# Mutational analysis of a minibinder against sarcosine oxidase subunit gamma

The target is sarcosine oxidase subunit gamma from Rhodobacterales.

Target sequence: MTRYDVTITRLPLRALFEMRGALPGDAGLPPPPAPLRLTQAGDRVLAMTGPARWLLMAPLAQEETLERALPEAVALSDTLTFFAITGLGAGQIMAVASPLDLHASAFPEDGCAFTEAFGIRALVRRLPGGFEIGVDASHADWFAAMLDRVAGCA

Starting minibinder: MSDRERLFEVYFEAAEELAEFIEENPDLTEEELMEEYNKIAEKLREKLLSPEFEELGVSEELIEKFQRSLYNYMRFEKN

The predicted pose of the binder on its target:
């Protein structure tokens, strides 16, 4: 019996690149985001995850093009598995999972941050009606089971 | 059951106890809610520091993270 009204979806693999030091100025990236925020241009998302540290996300089909355009970036595309958690109970699920304050007053619509979820490193951003969470691919099956456990689906 | 799962089960029980209290008491004042939160949060801490979990060496940092999660959960559940 489901305790919360949520849908949990494992998302397709995506192109993922880490950049450090400086952003290239002519690579067709989204505008530079503020710290712990993201910007978007088309289907590309750029987050500033720490001082002089950025993460670019894009559809997997763009990986080769972006790799050539960003020779100093580190390709991480197969290292994270992403889940979408949507529905009226999404906030409750996330609050059980993570110590990060995800209320709208503390985590804005363009918020994007690494945190802990169920004790493992997780990248969190907002989605319409919920949250997107990326975790190390080696933990993905376990993480999905923990989400189901908290949602009451297990 | 892994050690991490054992720790999270203790936390899940605390969250469930708080949720049941809120459901059973729809006319709570914020002061009454905070009082019950503090009781459950302290019980959670005592359990994690008990002989049952001594071999895991549960840190103050981990306890504070669980208590913060429980507080955030309370805010979502009340609203």
């Amino acid at each position: 019996m489901t305790r919360y009204d949520v849908t949990i979806t494992r998302l397709p693999l995506r192109a993922l690149f880490e950049m450090r030091g400086a952003l290239p100025g002519d690579a067709g990236l989204p505008p530079p985001p503020a710290p712990l925020r993201l910007t978007q241009a088309g289907d590309r998302v750029l987050a500033m995850t720490g001082p002089a540290r950025w993460l670019l996300m894009a559809p997997l089909a763009q990986e080769e093009t972006l790799e050539r355009a960003l020779p100093e970036a580190v390709a991480l595309s197969d290292t994270l598995t992403f889940f979408a958690i949507t529905g009226l109970g999404a906030g409750q699920i996330m609050a059980v999972a993570s110590p990060l304050d995800l209320h709208a007053s503390a985590f804005p619509e363009d918020g994007c941050a690494f945190t802990e979820a169920f004790g493992i490193r997780a990248l969190v951003r907002r989605l319409p009606g919920g949250f997107e969470i990326g975790v190390d691919a080696s933990h993905a099956d376990w993480f999905a089971a923990m989400l189901d456990r908290v949602a009451g689906c297990a | 059951m892994s050690d991490r799962e054992r720790l999270f089960e203790v936390y899940f029980e605390a969250a469930e106890e708080l949720a049941e209290f809120i459901e059973e008491n729809p006319d709570l004042t914020e002061e009454e809610l905070m009082e019950e939160y503090n009781k459950i949060a302290e019980k959670l801490r005592e359990k994690l520091l008990s002989p049952e979990f001594e071999e895991l060496g549960v840190s103050e940092e981990l306890i504070e993270k669980f208590q913060r999660s429980l507080y955030n959960y309370m805010r979502f559940e009340k609203n």

All structures and binding effects described here are computed, and none has been tested by experiment.

## 1. Phe8→Val/Arg75→Leu/Phe76→Arg

This design is predicted to bind more weakly than the starting sequence, and no reliable complex emerges. The binder's Phe8, in helix 1, originally rests on target Phe118, Gly119 and Met146. In helix 3, Arg75 forms a salt bridge with target Asp101, and Phe76 covers target Gly91, Gln92, Ala95 and His103. Removing both rings and the charge pair could weaken both helices' hold.

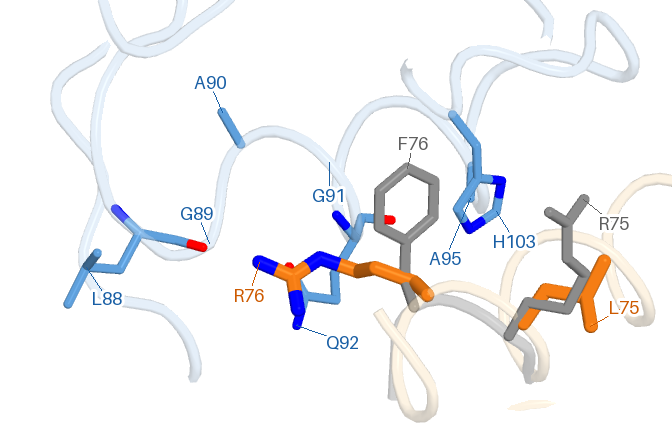
Phe76→Arg and Arg75→Leu are overlaid on the parent pose near target Gln92, Ala95 and His103, with old side chains gray, new ones orange and target residues blue. The close-ups each come from a single predicted structure, whose polar contacts are dashed; a bond that most other predictions lack is treated as absent in the text.

## 2. Glu5→Asp/Phe8→Ala/Tyr73→Arg

Predicted affinity is much lower, and the binder's placement is uncertain. In the parent sequence, Glu5 hydrogen-bonds to target Trp142, while Tyr73 lies against target Tyr4, Gln92 and Val96. Losing the rings at 8 and 73 plausibly sacrifices nonpolar packing, although the mutations cannot be separated.

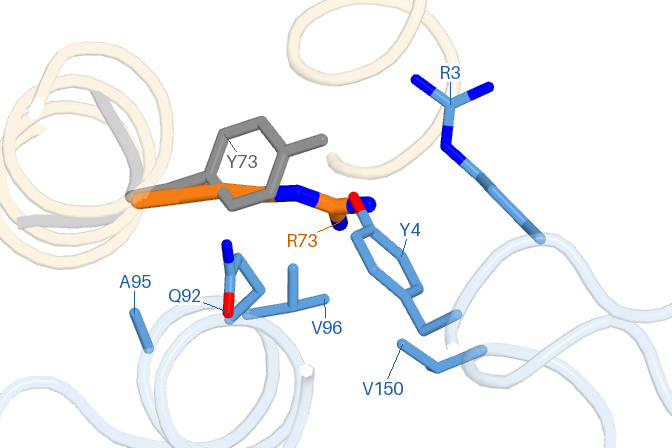
Tyr73→Arg is superimposed on the parent pose beside target Tyr4, Gln92 and Val96.

## 3. Phe76→Trp

Predicted affinity is essentially unchanged, so the parent sequence is retained. Tryptophan meets the same target residues as phenylalanine: Gly91, Gln92, Ala95 and His103. The site apparently accommodates a larger ring without rewarding it.

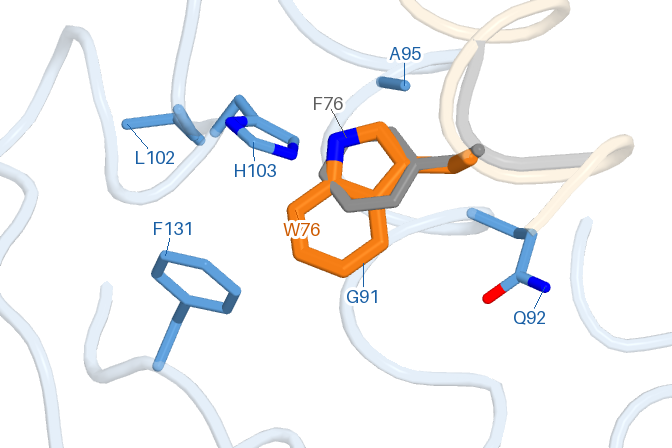
Phe76→Trp is shown with target Gly91, Gln92, Ala95 and His103.

## 4. Arg68→Met

The result is a predicted loss, with no dependable binding geometry. Arg68 in the binder's helix 3 leans on target Pro99. Methionine could supply similar nonpolar contact, so the missing charge may matter, though the contacts do not show why.

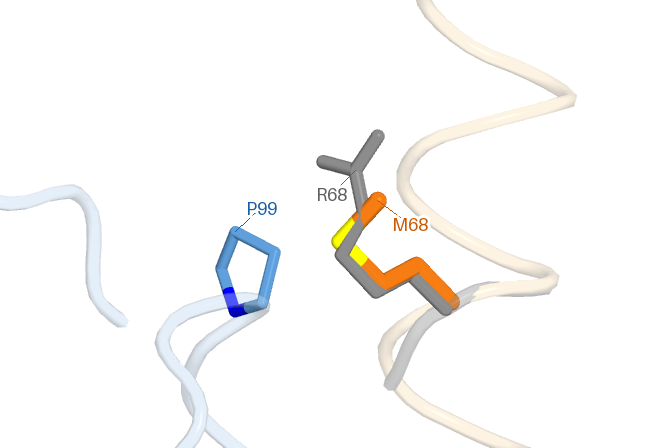
Arg68→Met is overlaid on the parent pose next to target Pro99.

## 5. Phe76→Met

This design is predicted to bind worse and cannot be placed reliably. Given that tryptophan is tolerated, the target surface around Gly91 and Ala95 may suit a flat ring better than a flexible hydrophobic chain.

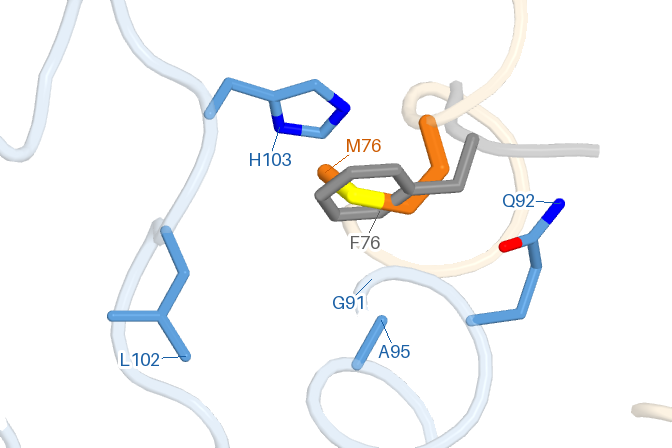
Phe76→Met is superimposed on the parent pose among target Gly91, Gln92, Ala95 and His103.

## 6. Phe12→Trp

Predicted affinity is lower, and the modeled arrangement is doubtful. The binder's Phe12 nestles among target Val96, Phe118, Met146, Arg149 and Val150. This largely hydrophobic pocket may lack room for tryptophan.

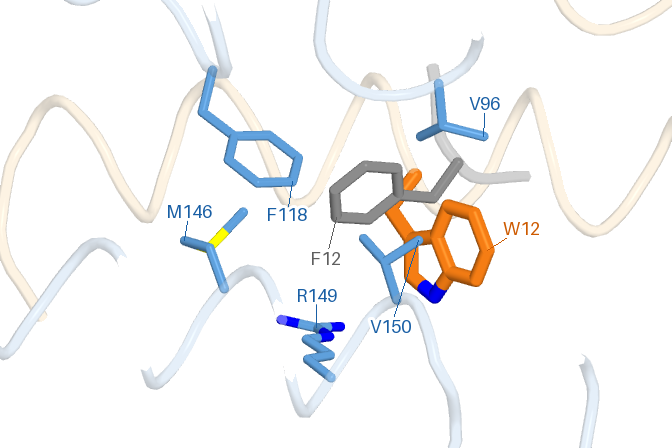
Phe12→Trp is shown with target Val96, Phe118, Met146, Arg149 and Val150.

## 7. Asn79→Asp

The mutation gives a predicted gain, and this design becomes the parent sequence. The binder's terminal asparagine has no persistent partner, and aspartate only grazes target His103. Such slight contact does not explain the improvement.

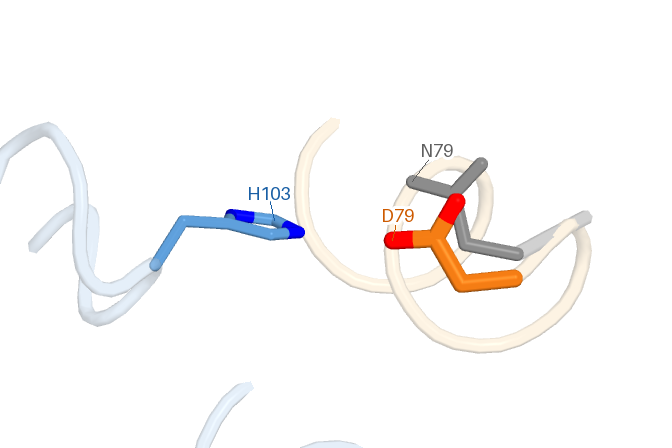
Asn79→Asp is shown near target His103.

## 8. Glu16→Val/Arg68→Lys/Asp79→Phe

A large predicted loss follows, leaving no trustworthy complex. In the parent sequence, Glu16 has no steady partner, Arg68 touches target Pro99, and Asp79 brushes target His103. These sparse contacts leave the loss unexplained, although the design does discard the newly adopted aspartate.

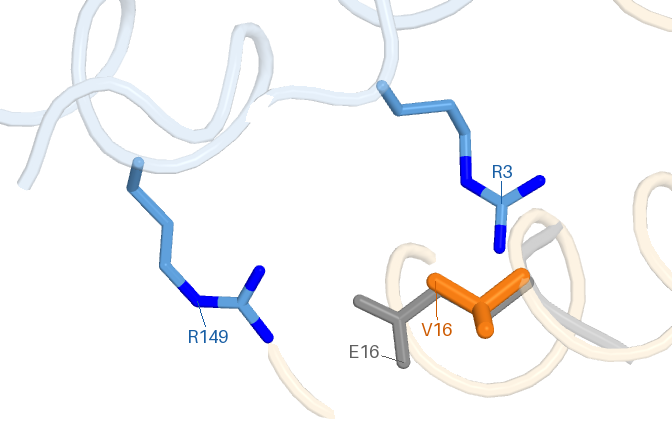
Glu16→Val is overlaid on the parent pose near target Arg3 and Arg149.

## 9. Phe8→Tyr/Leu33→Ala/Tyr73→Phe

This design is predicted to bind more tightly, and all three mutations are carried forward. Tyr8 keeps the packing against target Phe118 and Met146, and adds hydrogen bonds to the backbone of Phe118 and Gly119. Phe73 gives up a hydrogen bond to target Tyr4 but preserves the ring's packing. Position 33, in helix 2, makes no steady target contact with either side chain.

Elsewhere, the binder's Arg4 gains a hydrogen bond to the target's Phe118 backbone, Lys65 reaches target Pro99, and Glu5 releases target Trp142. The Tyr8 hydroxyl is a plausible contributor, but its effect is not isolated.

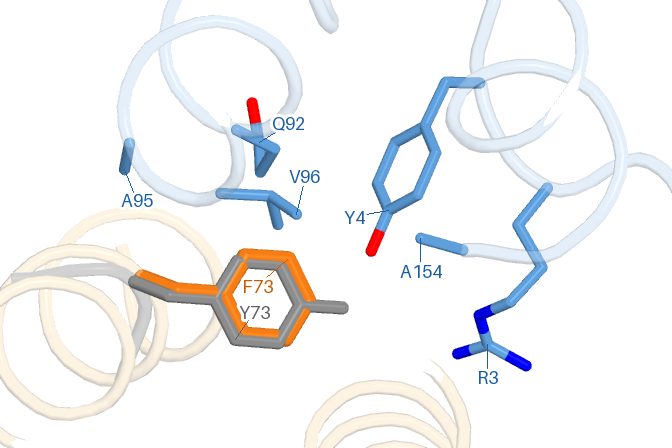
Tyr73→Phe is shown with target Tyr4, Gln92 and Val96.

## 10. Lys65→Pro/Ser69→Thr/Glu77→Asp

Predicted affinity falls sharply, and the binder adopts a different pose. Pro65 still touches target Pro99 but lacks lysine's salt bridge to target Glu116, and proline may also distort helix 3. Thr69 contacts target Leu100, whereas serine hydrogen-bonds to the target's Ser98 backbone. Glu77's hydrogen bond to target Tyr4 disappears, and Asp77 sits near target Glu18, a potentially repulsive pairing.

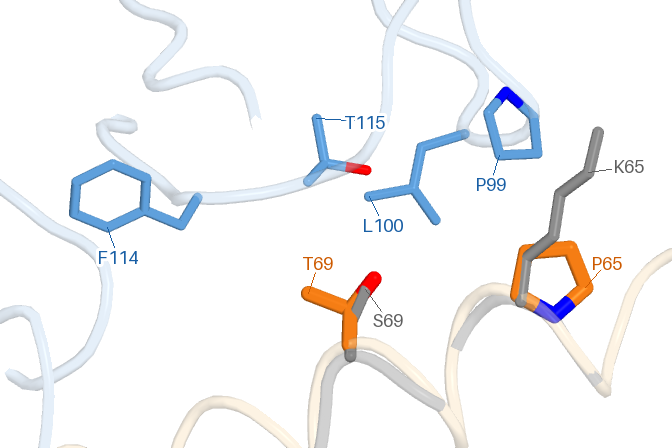
Ser69→Thr and Lys65→Pro are shown near target Pro99 and Leu100, with the parent binder overlaid on the new pose.

## 11. Glu9→Asp/Glu20→Ile/Phe76→Gln

The design is predicted to bind far worse. Asp9 preserves the salt bridge to target Arg149, and Ile20 merely skims target Thr2, where glutamate has no steady partner. Gln76 keeps target Gly91 and Gln92 but loses Ala95, Leu102 and His103, making the missing ring the likeliest cause.

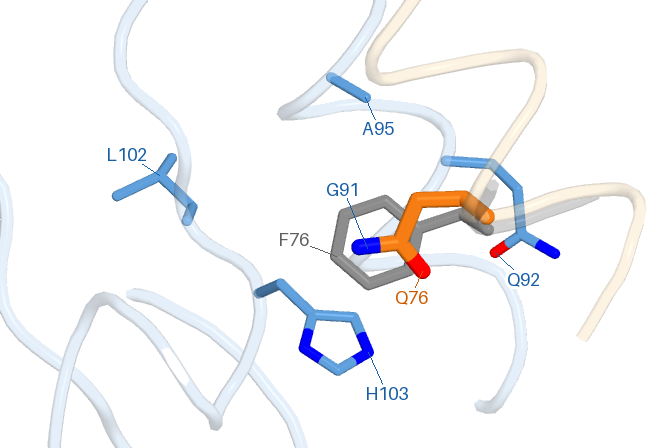
Phe76→Gln is shown with target Gly91, Gln92, Ala95, Leu102 and His103.

## 12. Arg68→Lys

Predicted affinity stays about level, and the parent sequence keeps arginine. Lysine rests on target Pro99 just as arginine does. Together with the methionine result, this suggests a preference for a long, positively charged side chain, and implicates the other mutations in design 8.

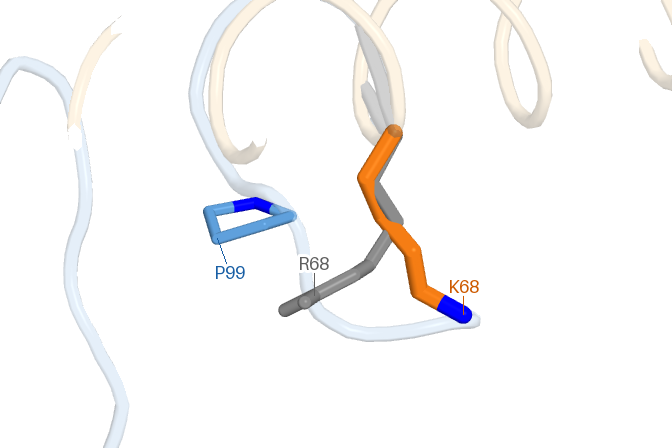
Arg68→Lys is shown beside target Pro99.

## 13. Tyr11→Trp/Asn72→Gln/Arg75→Ala

This combination is predicted to bind much more weakly and yields no credible pose. In the parent sequence, Tyr11 and Asn72 hydrogen-bond to the backbones of target Val96 and Pro99, respectively. Larger replacements may misalign these bonds, while Ala75 cannot pair with target Asp101.

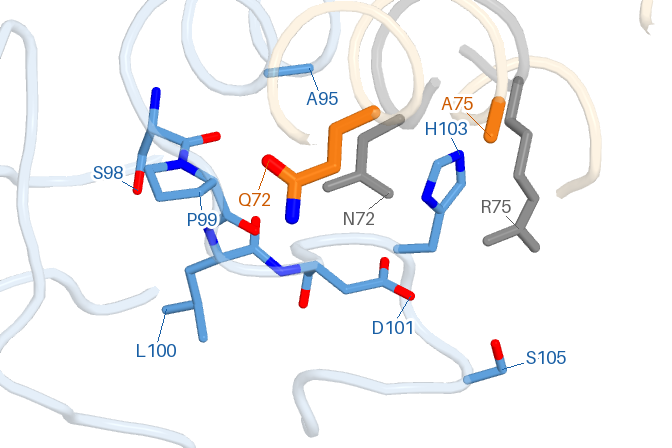
Asn72→Gln and Arg75→Ala are overlaid on the parent pose near target Pro99, Asp101 and His103.

## 14. Ala15→Val

Predicted affinity is higher, and valine joins the parent sequence. Alanine in helix 1 scarcely reaches target Val96, whereas valine sits against it. The added methyl groups probably fill a small gap beside a hydrophobic residue that the binder's Tyr11, Phe12 and Phe73 already surround.

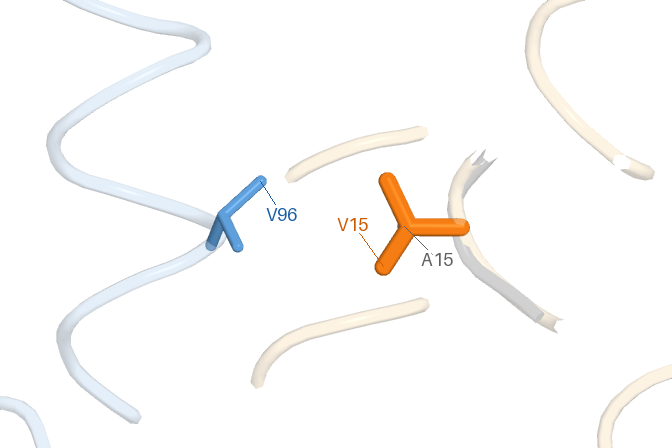
Ala15→Val is shown with target Val96.

## 15. Tyr8→Ile/Glu20→Ser/Arg75→Tyr

The predicted loss is large, and the binding mode is unresolved. Ile8 cannot reproduce tyrosine's hydrogen bonds to the backbone of target Phe118 and Gly119, and Tyr75 cannot form a salt bridge with target Asp101. Glu20 only brushes target Arg3 in the parent sequence, so its replacement may matter less.

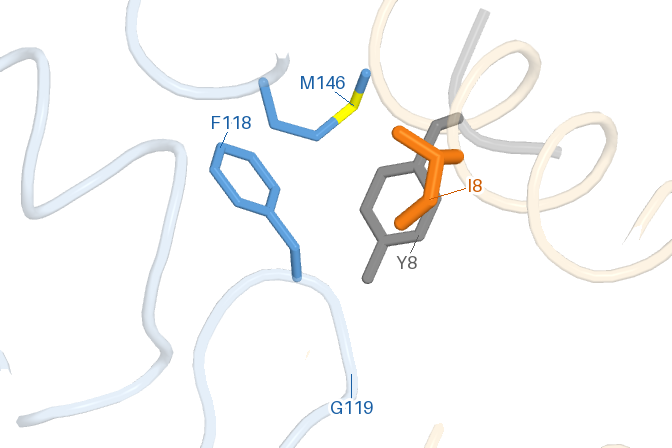
Tyr8→Ile is shown with target Phe118, Gly119 and Met146.

## 16. Tyr11→Val/Ser69→Ile/Phe76→Leu

Predicted affinity is far lower. Val11 loses tyrosine's hold on target Val96, and Leu76 retains only target Gly91. Ile69 trades serine's backbone hydrogen bond for packing on target Val96, Ser98 and Pro99. The binder's Glu5 regains target Trp142, but Arg4 and Tyr8 lose their hydrogen bonds to target Phe118, as does Glu77 to target Tyr4. The new contacts apparently cannot offset these losses.

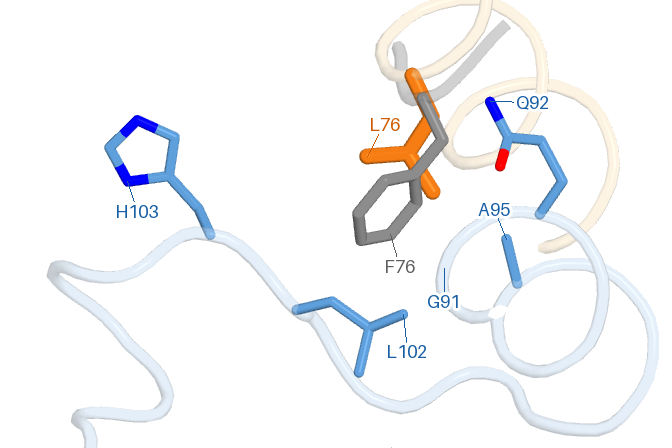
Phe76→Leu is shown with target Gly91, Gln92, Ala95, Leu102 and His103.

## Final design and interface requirements

Design 14 is the best overall, carrying Phe8→Tyr/Ala15→Val/Leu33→Ala/Tyr73→Phe/Asn79→Asp. It is predicted to bind far more tightly than the starting minibinder, with a confidently modeled interface.

Final sequence: MSDRERLYEVYFEAVEELAEFIEENPDLTEEEAMEEYNKIAEKLREKLLSPEFEELGVSEELIEKFQRSLYNFMRFEKD

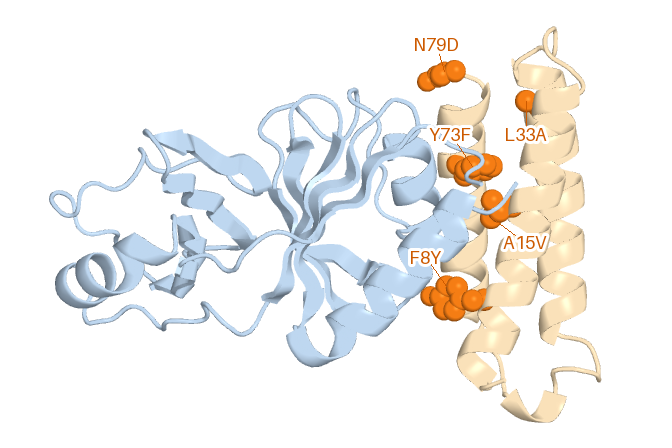
The final complex shows the target in pale blue, the binder in pale orange and side chains differing from the start as orange spheres.

The predictions favor an aromatic core spread across binder helices 1 and 3. Position 8 suits tyrosine, which can both pack and hydrogen-bond at target Phe118 and Gly119. Tyr11, Phe12, Val15 and Phe73 enclose target Val96, with phenylalanine preferred over tryptophan at 12 and valine over alanine at 15. Position 76 favors phenylalanine or tryptophan against target Gly91, Gln92, Ala95 and His103.

Around this core, the models pair binder Glu9, Glu23, Lys65 and Arg75 with target Arg149, Arg3, Glu116 and Asp101, respectively. Binder Ser69 and Asn72 hydrogen-bond to the target's loop backbone, and Glu77 to its Tyr4 and Gln92, although none of these polar residues is tested alone. Arginine or lysine suits position 68, and aspartate is favored at 79 for unclear reasons.

The predictions disfavor methionine at 68 or 76 and, on the weaker evidence of combined mutations, replacing the core rings with nonaromatic side chains, removing Arg75 or placing proline at 65.